Biochemist: The target is competence protein ComFB from Piscirickettsiaceae: MSDLESVHNFYEKKVFDEINDNYLKSGLTENQLADMACIALNRIPPKYIRYDIDMSFYMSGQEHHEVEERVKQAVKKAYKKIKKLDDVEE

The starting nanobody, numbered sequentially along its chain, is: QVQLAESGGGLVQAGGSLRLSCAASGRGSSPLAMGWFRQAPGKERDFVAGIEIKSGSTYYADSVKGRFTITRDNYKNTLYLQMDSLKPEDTAVYYCKGLYRDLVTGDLFHVWGQGTLVTVSS

Modelled complex:
Amino acid sequence: MSDLESVHNFYEKKVFDEINDNYLKSGLTENQLADMACIALNRIPPKYIRYDIDMSFYMSGQEHHEVEERVKQAVKKAYKKIKKLDDVEE
Amino acid sequence: QVQLAESGGGLVQAGGSLRLSCAASGRGSSPLAMGWFRQAPGKERDFVAGIEIKSGSTYYADSVKGRFTITRDNYKNTLYLQMDSLKPEDTAVYYCKGLYRDLVTGDLFHVWGQGTLVTVSS
């Protein structure tokens, strides 16, 4: 039971960090930022792991770059979708 | 260019303690994660302990939990491994490893130290 609680999607923290680092001044509400995170995560095939540190040490530098780019693009696309929805509702 | 240098290895009796140090040198890169690995003769290099630099979160292999403690001195750029209650099966060459970002290029890369031998006698 407690071991199952460690299972999570590797990309969750990375998407949250990207949003927090680069989108807090975007003018979106907290609810819109949360929706953006959901949209971004749904664009990335999930990778379920128990410990984030395992990925830090076993991925190559190039694999790390590919992960970073994948997250950036998914969040960017999610942001554009939220902005489009925001415009339509006006 | 980043270089890692381990120290503190040696011969110790079972039940004893050692503290390993890993001094980082070089400019233009910052660490994202650092850790310790070990390799016994004829075996693969195994994860021992790690720390994520931004969060400070620490991680341990099951075989060392409760006996080993990883810490880092941010001011001195030095990683430590306190090893208590040592057992003969802890005998190995211990390696420091870091994941670094080149601050000029943004490239991510790994660095290994040269290793330090720990021998635990029964």

Structural biologist: Every structure, gain, loss and neutral result here is a computed estimate, not a measurement.

Biochemist: True or false: changing the binder's leucine 108 to glutamine makes it bind less tightly.

Structural biologist: True, it is predicted to bind less tightly. Neither version of this CDR3 residue gives a reliable placement on the target, so contacts can't explain why. We keep the starting design.

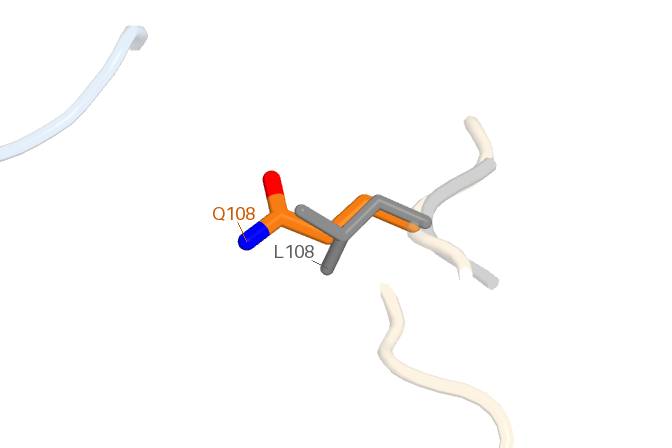
Leucine 108 to glutamine, old binder overlaid on the new pose, with the old side chain gray, the new orange and no target residue (otherwise blue) in range. Only one of the repeated predictions is pictured each time, with dashes for its possible hydrogen bonds; a bond that most other predictions lack is treated as absent in the text.

Biochemist: Do alanine 33 to tyrosine, glycine 35 to alanine and tyrosine 59 to tryptophan make it a weaker binder?

Structural biologist: No, predicted binding is about unchanged. In CDR1, Tyr33 hydrogen-bonds to the target's Lys14 and meets its Ser56, Phe57 and His64, while Ala35 touches Phe57. In CDR2, Trp59 lies against target Asp52, Ile53 and Phe57. These contacts bring no clear gain, so the start stays.

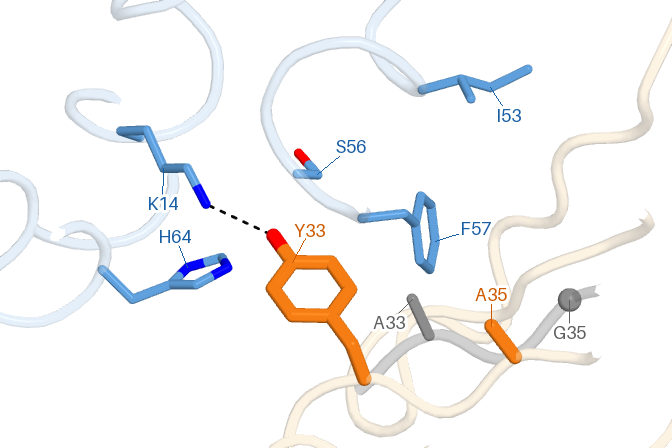
Alanine 33 to tyrosine and glycine 35 to alanine, with target Lys14, Ser56, Phe57 and His64.

Biochemist: Would leucine 108 to phenylalanine disrupt binding?

Structural biologist: No, it greatly enhances predicted binding. The binder now has a well-defined placement, with Phe108 against target Gly61, His64, His65 and Glu68. A flat ring probably suits the helix surface left open by glycine and bordered by histidines. This becomes the best design so far.

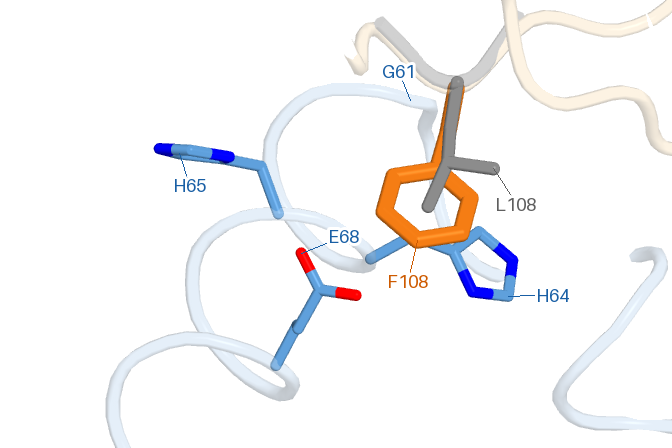
Leucine 108 to phenylalanine, with target Gly61, His64, His65 and Glu68.

Biochemist: Before I order methionine 34 to isoleucine, lysine 54 to histidine and leucine 99 to aspartate, do they hurt binding?

Structural biologist: Yes, modelled binding suffers badly, and the placement becomes uncertain. Met34 grazes target Phe57, Lys54 forms a salt bridge with target Asp21, and CDR3's Leu99 rests on target Ser56 and His64. Burying aspartate there may be costly, but this round doesn't isolate it.

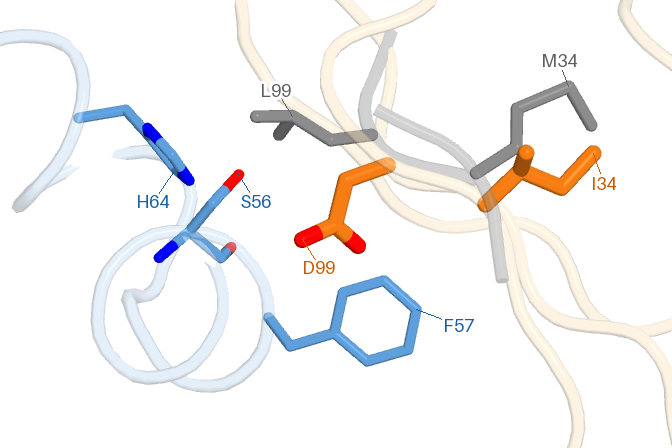
Leucine 99 to aspartate and methionine 34 to isoleucine, with target Ser56, Phe57 and His64.

Biochemist: Evaluate the effect of arginine 101 to lysine on affinity.

Structural biologist: Predicted affinity increases, so we keep it. Either CDR3 residue forms a salt bridge with target Glu68. Elsewhere, binder Phe47 gains packing against target Ile53, and Lys54 against target Asp17, so lysine may let the interface settle better.

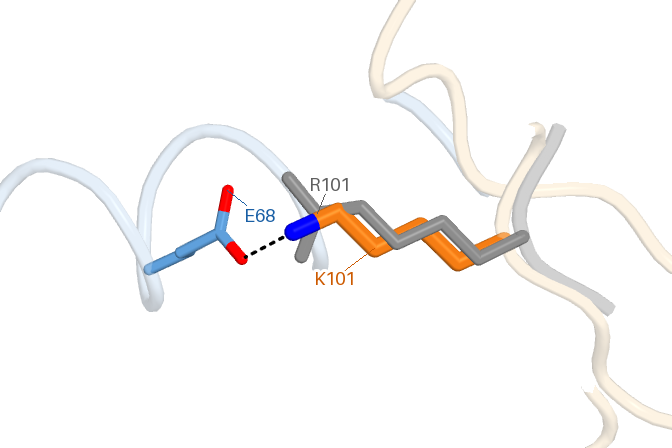
Arginine 101 to lysine, with target Glu68.

Biochemist: True or false: isoleucine 51 to phenylalanine, leucine 99 to alanine and phenylalanine 108 to leucine loosen binding relative to the best design so far.

Structural biologist: True, predicted binding is far weaker, with no dependable placement. Ile51 only brushes target Ile53, whereas Leu99 and Phe108 both lean on target His64. Shrinking those two plausibly removes important packing.

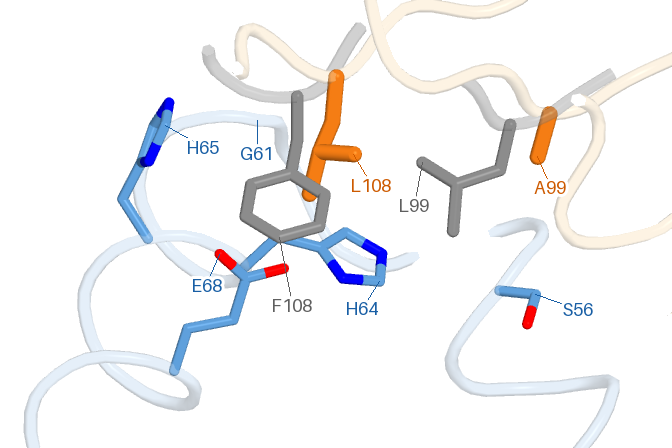
Phenylalanine 108 to leucine and leucine 99 to alanine, with target Ser56, Gly61, His64, His65 and Glu68.

Biochemist: Does valine 104 to serine make it a weaker binder?

Structural biologist: No, computed binding is essentially unchanged. Neither residue at this CDR3 position contacts the target consistently, which probably explains the tolerance. Valine stays.

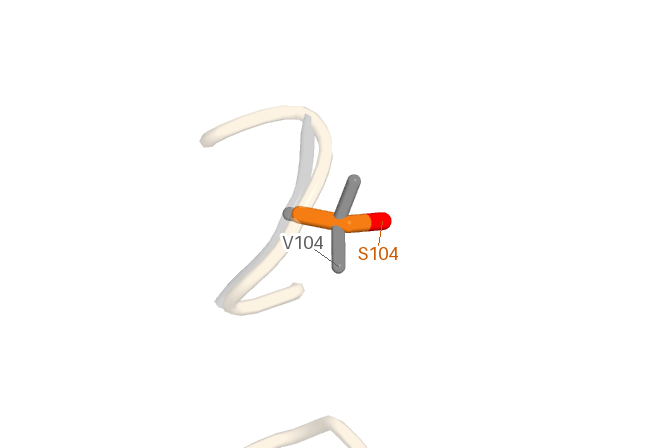
Valine 104 to serine, with no target residue near enough to draw.

Biochemist: Would serine 30 to isoleucine, leucine 32 to isoleucine and serine 55 to aspartate disrupt binding?

Structural biologist: No, they enhance predicted binding, and all three carry forward. In CDR2, Ser55 only skims target Lys13, while Asp55 forms a salt bridge with it. Binder Glu52 gives up that lysine, escapes the like charge of target Asp52, and instead meets target Ile53 and hydrogen-bonds to Ser56. Better charge pairing is a plausible cause, though the CDR1 changes could contribute despite lacking steady contacts.

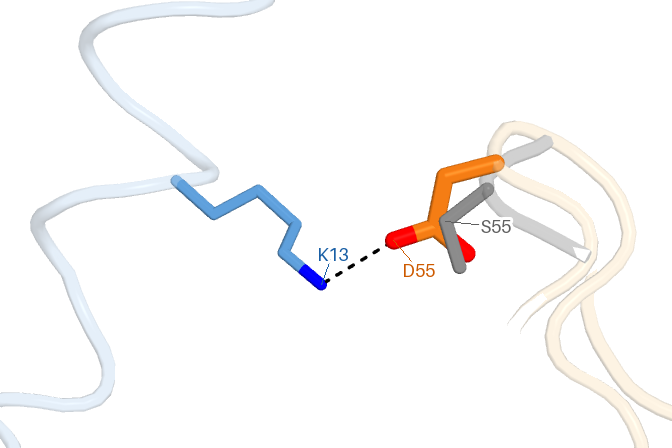
Serine 55 to aspartate, with target Lys13.

Biochemist: Before I order tyrosine 59 to tryptophan, phenylalanine 108 to threonine and phenylalanine 109 to tryptophan, do they hurt?

Structural biologist: Yes, predicted binding suffers greatly, leaving no trustworthy placement. Tyr59 sits against target Tyr51 and Ile53, and Phe109 has no stable contact. I suspect the loss of Phe108's ring from the target helix, though the effects are entangled.

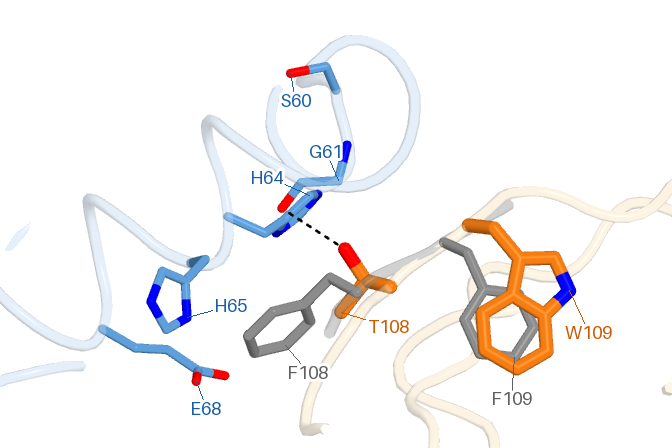
Phenylalanine 108 to threonine and phenylalanine 109 to tryptophan, with target Ser60, Gly61, His64, His65 and Glu68.

Biochemist: Evaluate glycine 35 to valine, tyrosine 59 to glutamine and phenylalanine 109 to leucine.

Structural biologist: Predicted affinity decreases sharply. Gln59 keeps tyrosine's partners and adds a hydrogen bond to target Asp54, while position 109 stays unengaged. Val35 presses on target Phe57, which glycine only grazes. Phe57 gains other neighbours too, but loses binder Phe37 and its backbone hydrogen bond from Lys97. Valine may crowd the space that ring needs.

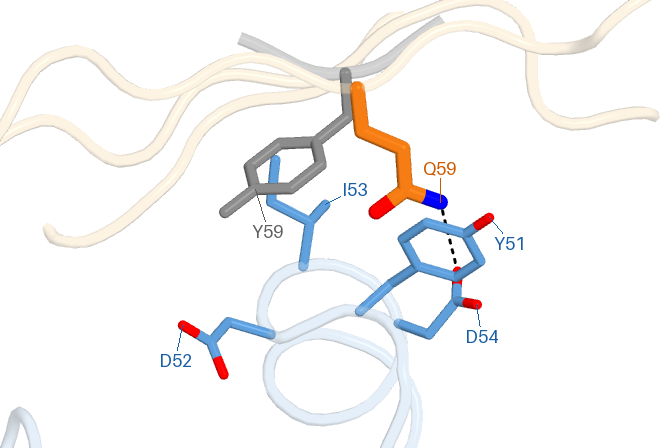
Tyrosine 59 to glutamine, with target Tyr51, Asp52, Ile53 and Asp54.

Biochemist: True or false: isoleucine 51 to serine, glycine 106 to serine and phenylalanine 108 to valine loosen binding.

Structural biologist: True, by a large predicted margin. Positions 51 and 106 keep their faint contacts. Val108 still reaches target Gly61 and His64 but misses His65 and Glu68, suggesting it is too small to cover that patch.

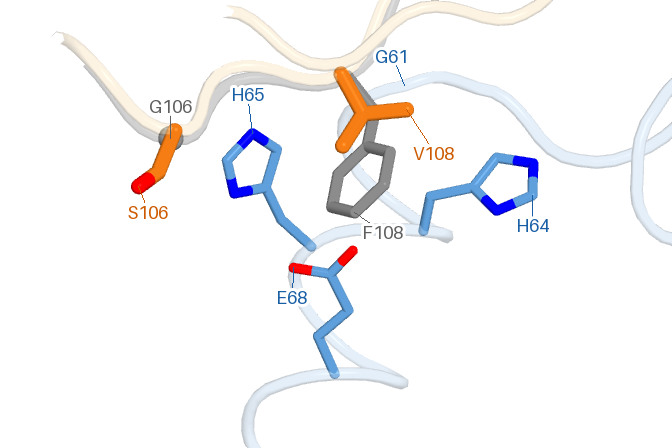
Phenylalanine 108 to valine and glycine 106 to serine, with target Gly61, His64, His65 and Glu68.

Biochemist: Do isoleucine 51 to alanine, aspartate 55 to glutamate and glycine 98 to proline weaken the binder?

Structural biologist: Yes, it is predicted to be far weaker and can't be placed reliably. Glutamate keeps the charge that pairs Asp55 with target Lys13, but is longer. Proline could distort CDR3 where Gly98 brushes target Phe57. No single change can be blamed.

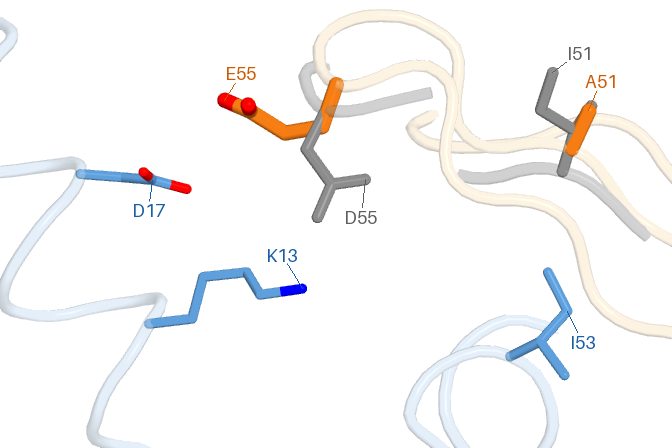
Aspartate 55 to glutamate and isoleucine 51 to alanine, overlaid on the earlier pose, with target Lys13, Asp17 and Ile53.

Biochemist: Would alanine 33 to tyrosine alone disrupt binding?

Structural biologist: Yes, modelled binding is severely disrupted. Tyr33 contacts target Ile53, Ser56 and Phe57 more fully than alanine and hydrogen-bonds to Ser56. But binder Glu52 and Leu99 lose Ser56, and Glu52 is back beside target Asp52. Tyrosine seems to displace better interactions. Its earlier, neutral appearance comes with other changes, in a design with no settled interface to spoil.

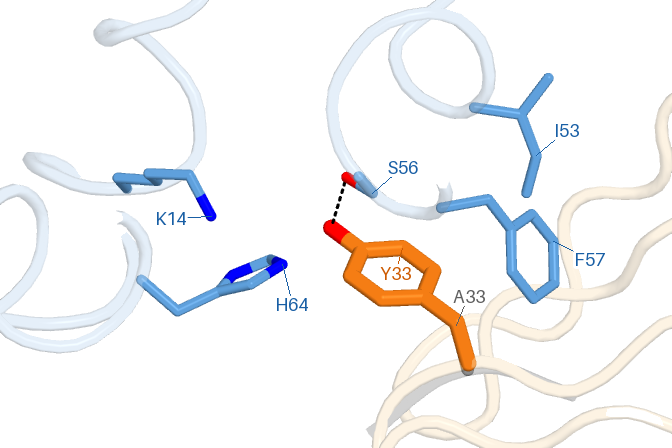
Alanine 33 to tyrosine, with target Lys14, Ile53, Ser56, Phe57 and His64.

Biochemist: Before I order glycine 98 to asparagine, leucine 99 to valine and lysine 101 to phenylalanine, do they hurt?

Structural biologist: Yes, expected binding suffers heavily, and the placement is unresolved. Phenylalanine can't replace Lys101's salt bridge to target Glu68, and valine may fall short of target Ser56 and His64. Asn98 could also strain the loop.

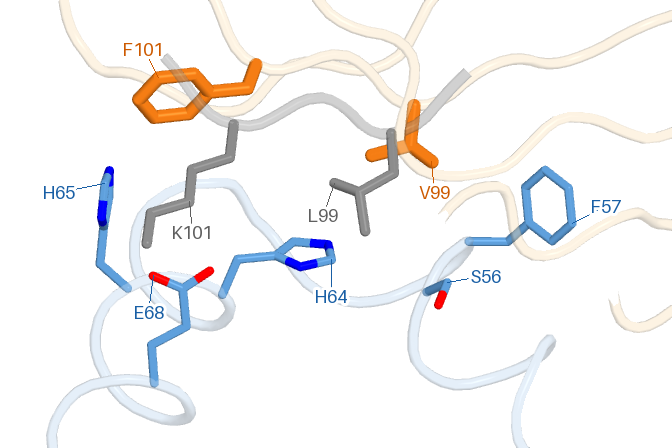
Leucine 99 to valine and lysine 101 to phenylalanine, with target Ser56, His64 and Glu68.

Biochemist: Evaluate glycine 35 to phenylalanine, glycine 50 to isoleucine and histidine 110 to glutamine.

Structural biologist: Computed affinity falls steeply, with no clear placement. The glycines lie close to target Phe57 and Ile53, where bulk may clash. CDR3's His110 hydrogen-bonds to the target's Ser56 backbone and rests against its Phe57 and Ser60, which glutamine may not reproduce.

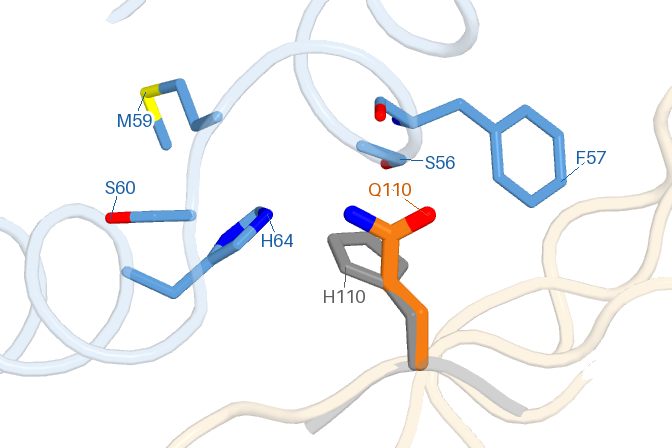
Histidine 110 to glutamine, overlaid on the earlier pose, with target Ser56, Phe57 and Ser60.

Biochemist: True or false: tyrosine 59 to glycine, leucine 99 to isoleucine and glycine 106 to leucine loosen binding.

Structural biologist: True, predicted binding is weaker. Ile99 keeps leucine's partners and adds target Phe57, while position 106 still only skims target His65. Gly59 loses target Tyr51 and hardly reaches Ile53, which binder Phe47 also loses, and Lys97's hydrogen bond disappears. Reduced packing around Ile53 may be responsible.

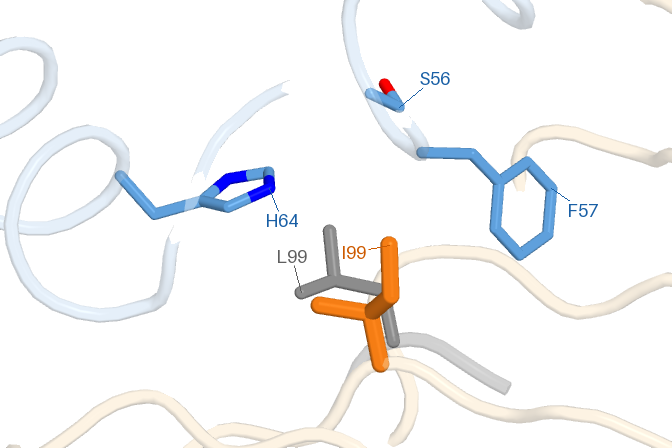
Leucine 99 to isoleucine, with target Ser56, Phe57 and His64.

Biochemist: Does leucine 99 to glutamine make it a weaker binder?

Structural biologist: Yes, far weaker in the prediction. Leucine's packing on target Ser56 and His64 gives way to an uncertain placement. Glutamine is similar in size but polar, so this lone change suggests the site needs a hydrophobic side chain.

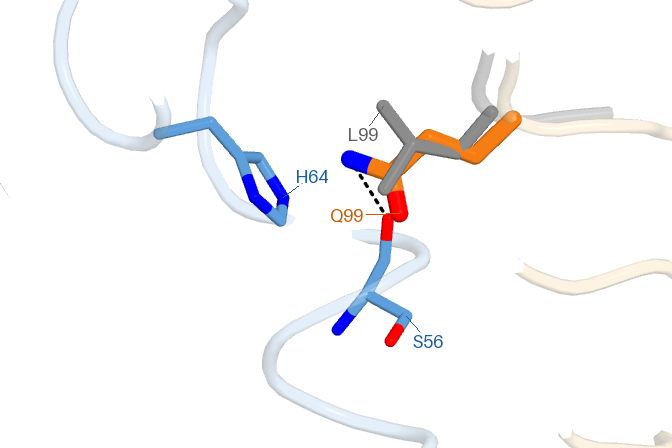
Leucine 99 to glutamine, with target Ser56 and His64.

Biochemist: Which design comes out best overall?

Structural biologist: The one combining leucine 108 to phenylalanine, arginine 101 to lysine, serine 30 to isoleucine, leucine 32 to isoleucine and serine 55 to aspartate. It has a confidently modelled interface and far better predicted binding than the start.

Its sequence is: QVQLAESGGGLVQAGGSLRLSCAASGRGSIPIAMGWFRQAPGKERDFVAGIEIKDGSTYYADSVKGRFTITRDNYKNTLYLQMDSLKPEDTAVYYCKGLYKDLVTGDFFHVWGQGTLVTVSS

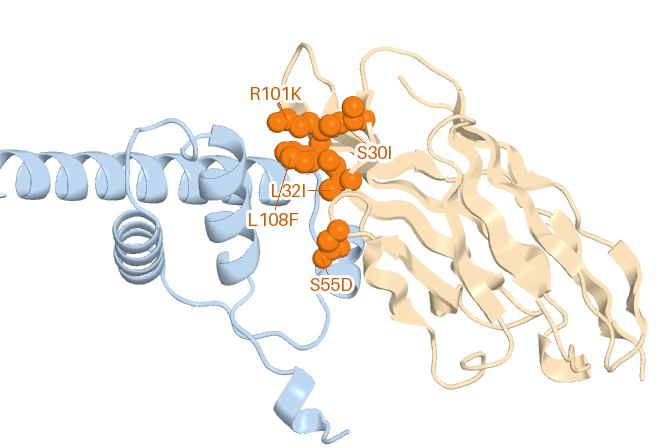
The final complex, target pale blue and binder pale orange, with side chains that differ from the start as orange spheres.

Biochemist: What does this target want from a binder?

Structural biologist: The predictions favor an aromatic ring at binder position 108, against the target helix from Gly61 to Glu68, and hydrophobic Leu99 on target Ser56 and His64. Single changes support both. The binder's Phe37, Phe47 and Tyr59 cover target Phe57, Ile53 and Tyr51, while its Glu52, Lys97 and His110 hydrogen-bond to the target backbone. Complementary charges complete the interface: binder Lys54, Asp55 and Lys101 pair with target Asp21, Lys13 and Glu68, respectively.

They disfavor smaller side chains at binder position 108, polar ones at 99 and tyrosine at 33 in this interface. Combined changes also caution against bulk at 35 and 50, or removing Tyr59's ring. Added contacts appear to be a poor trade when they displace the existing ones around target Ile53, Ser56 and Phe57.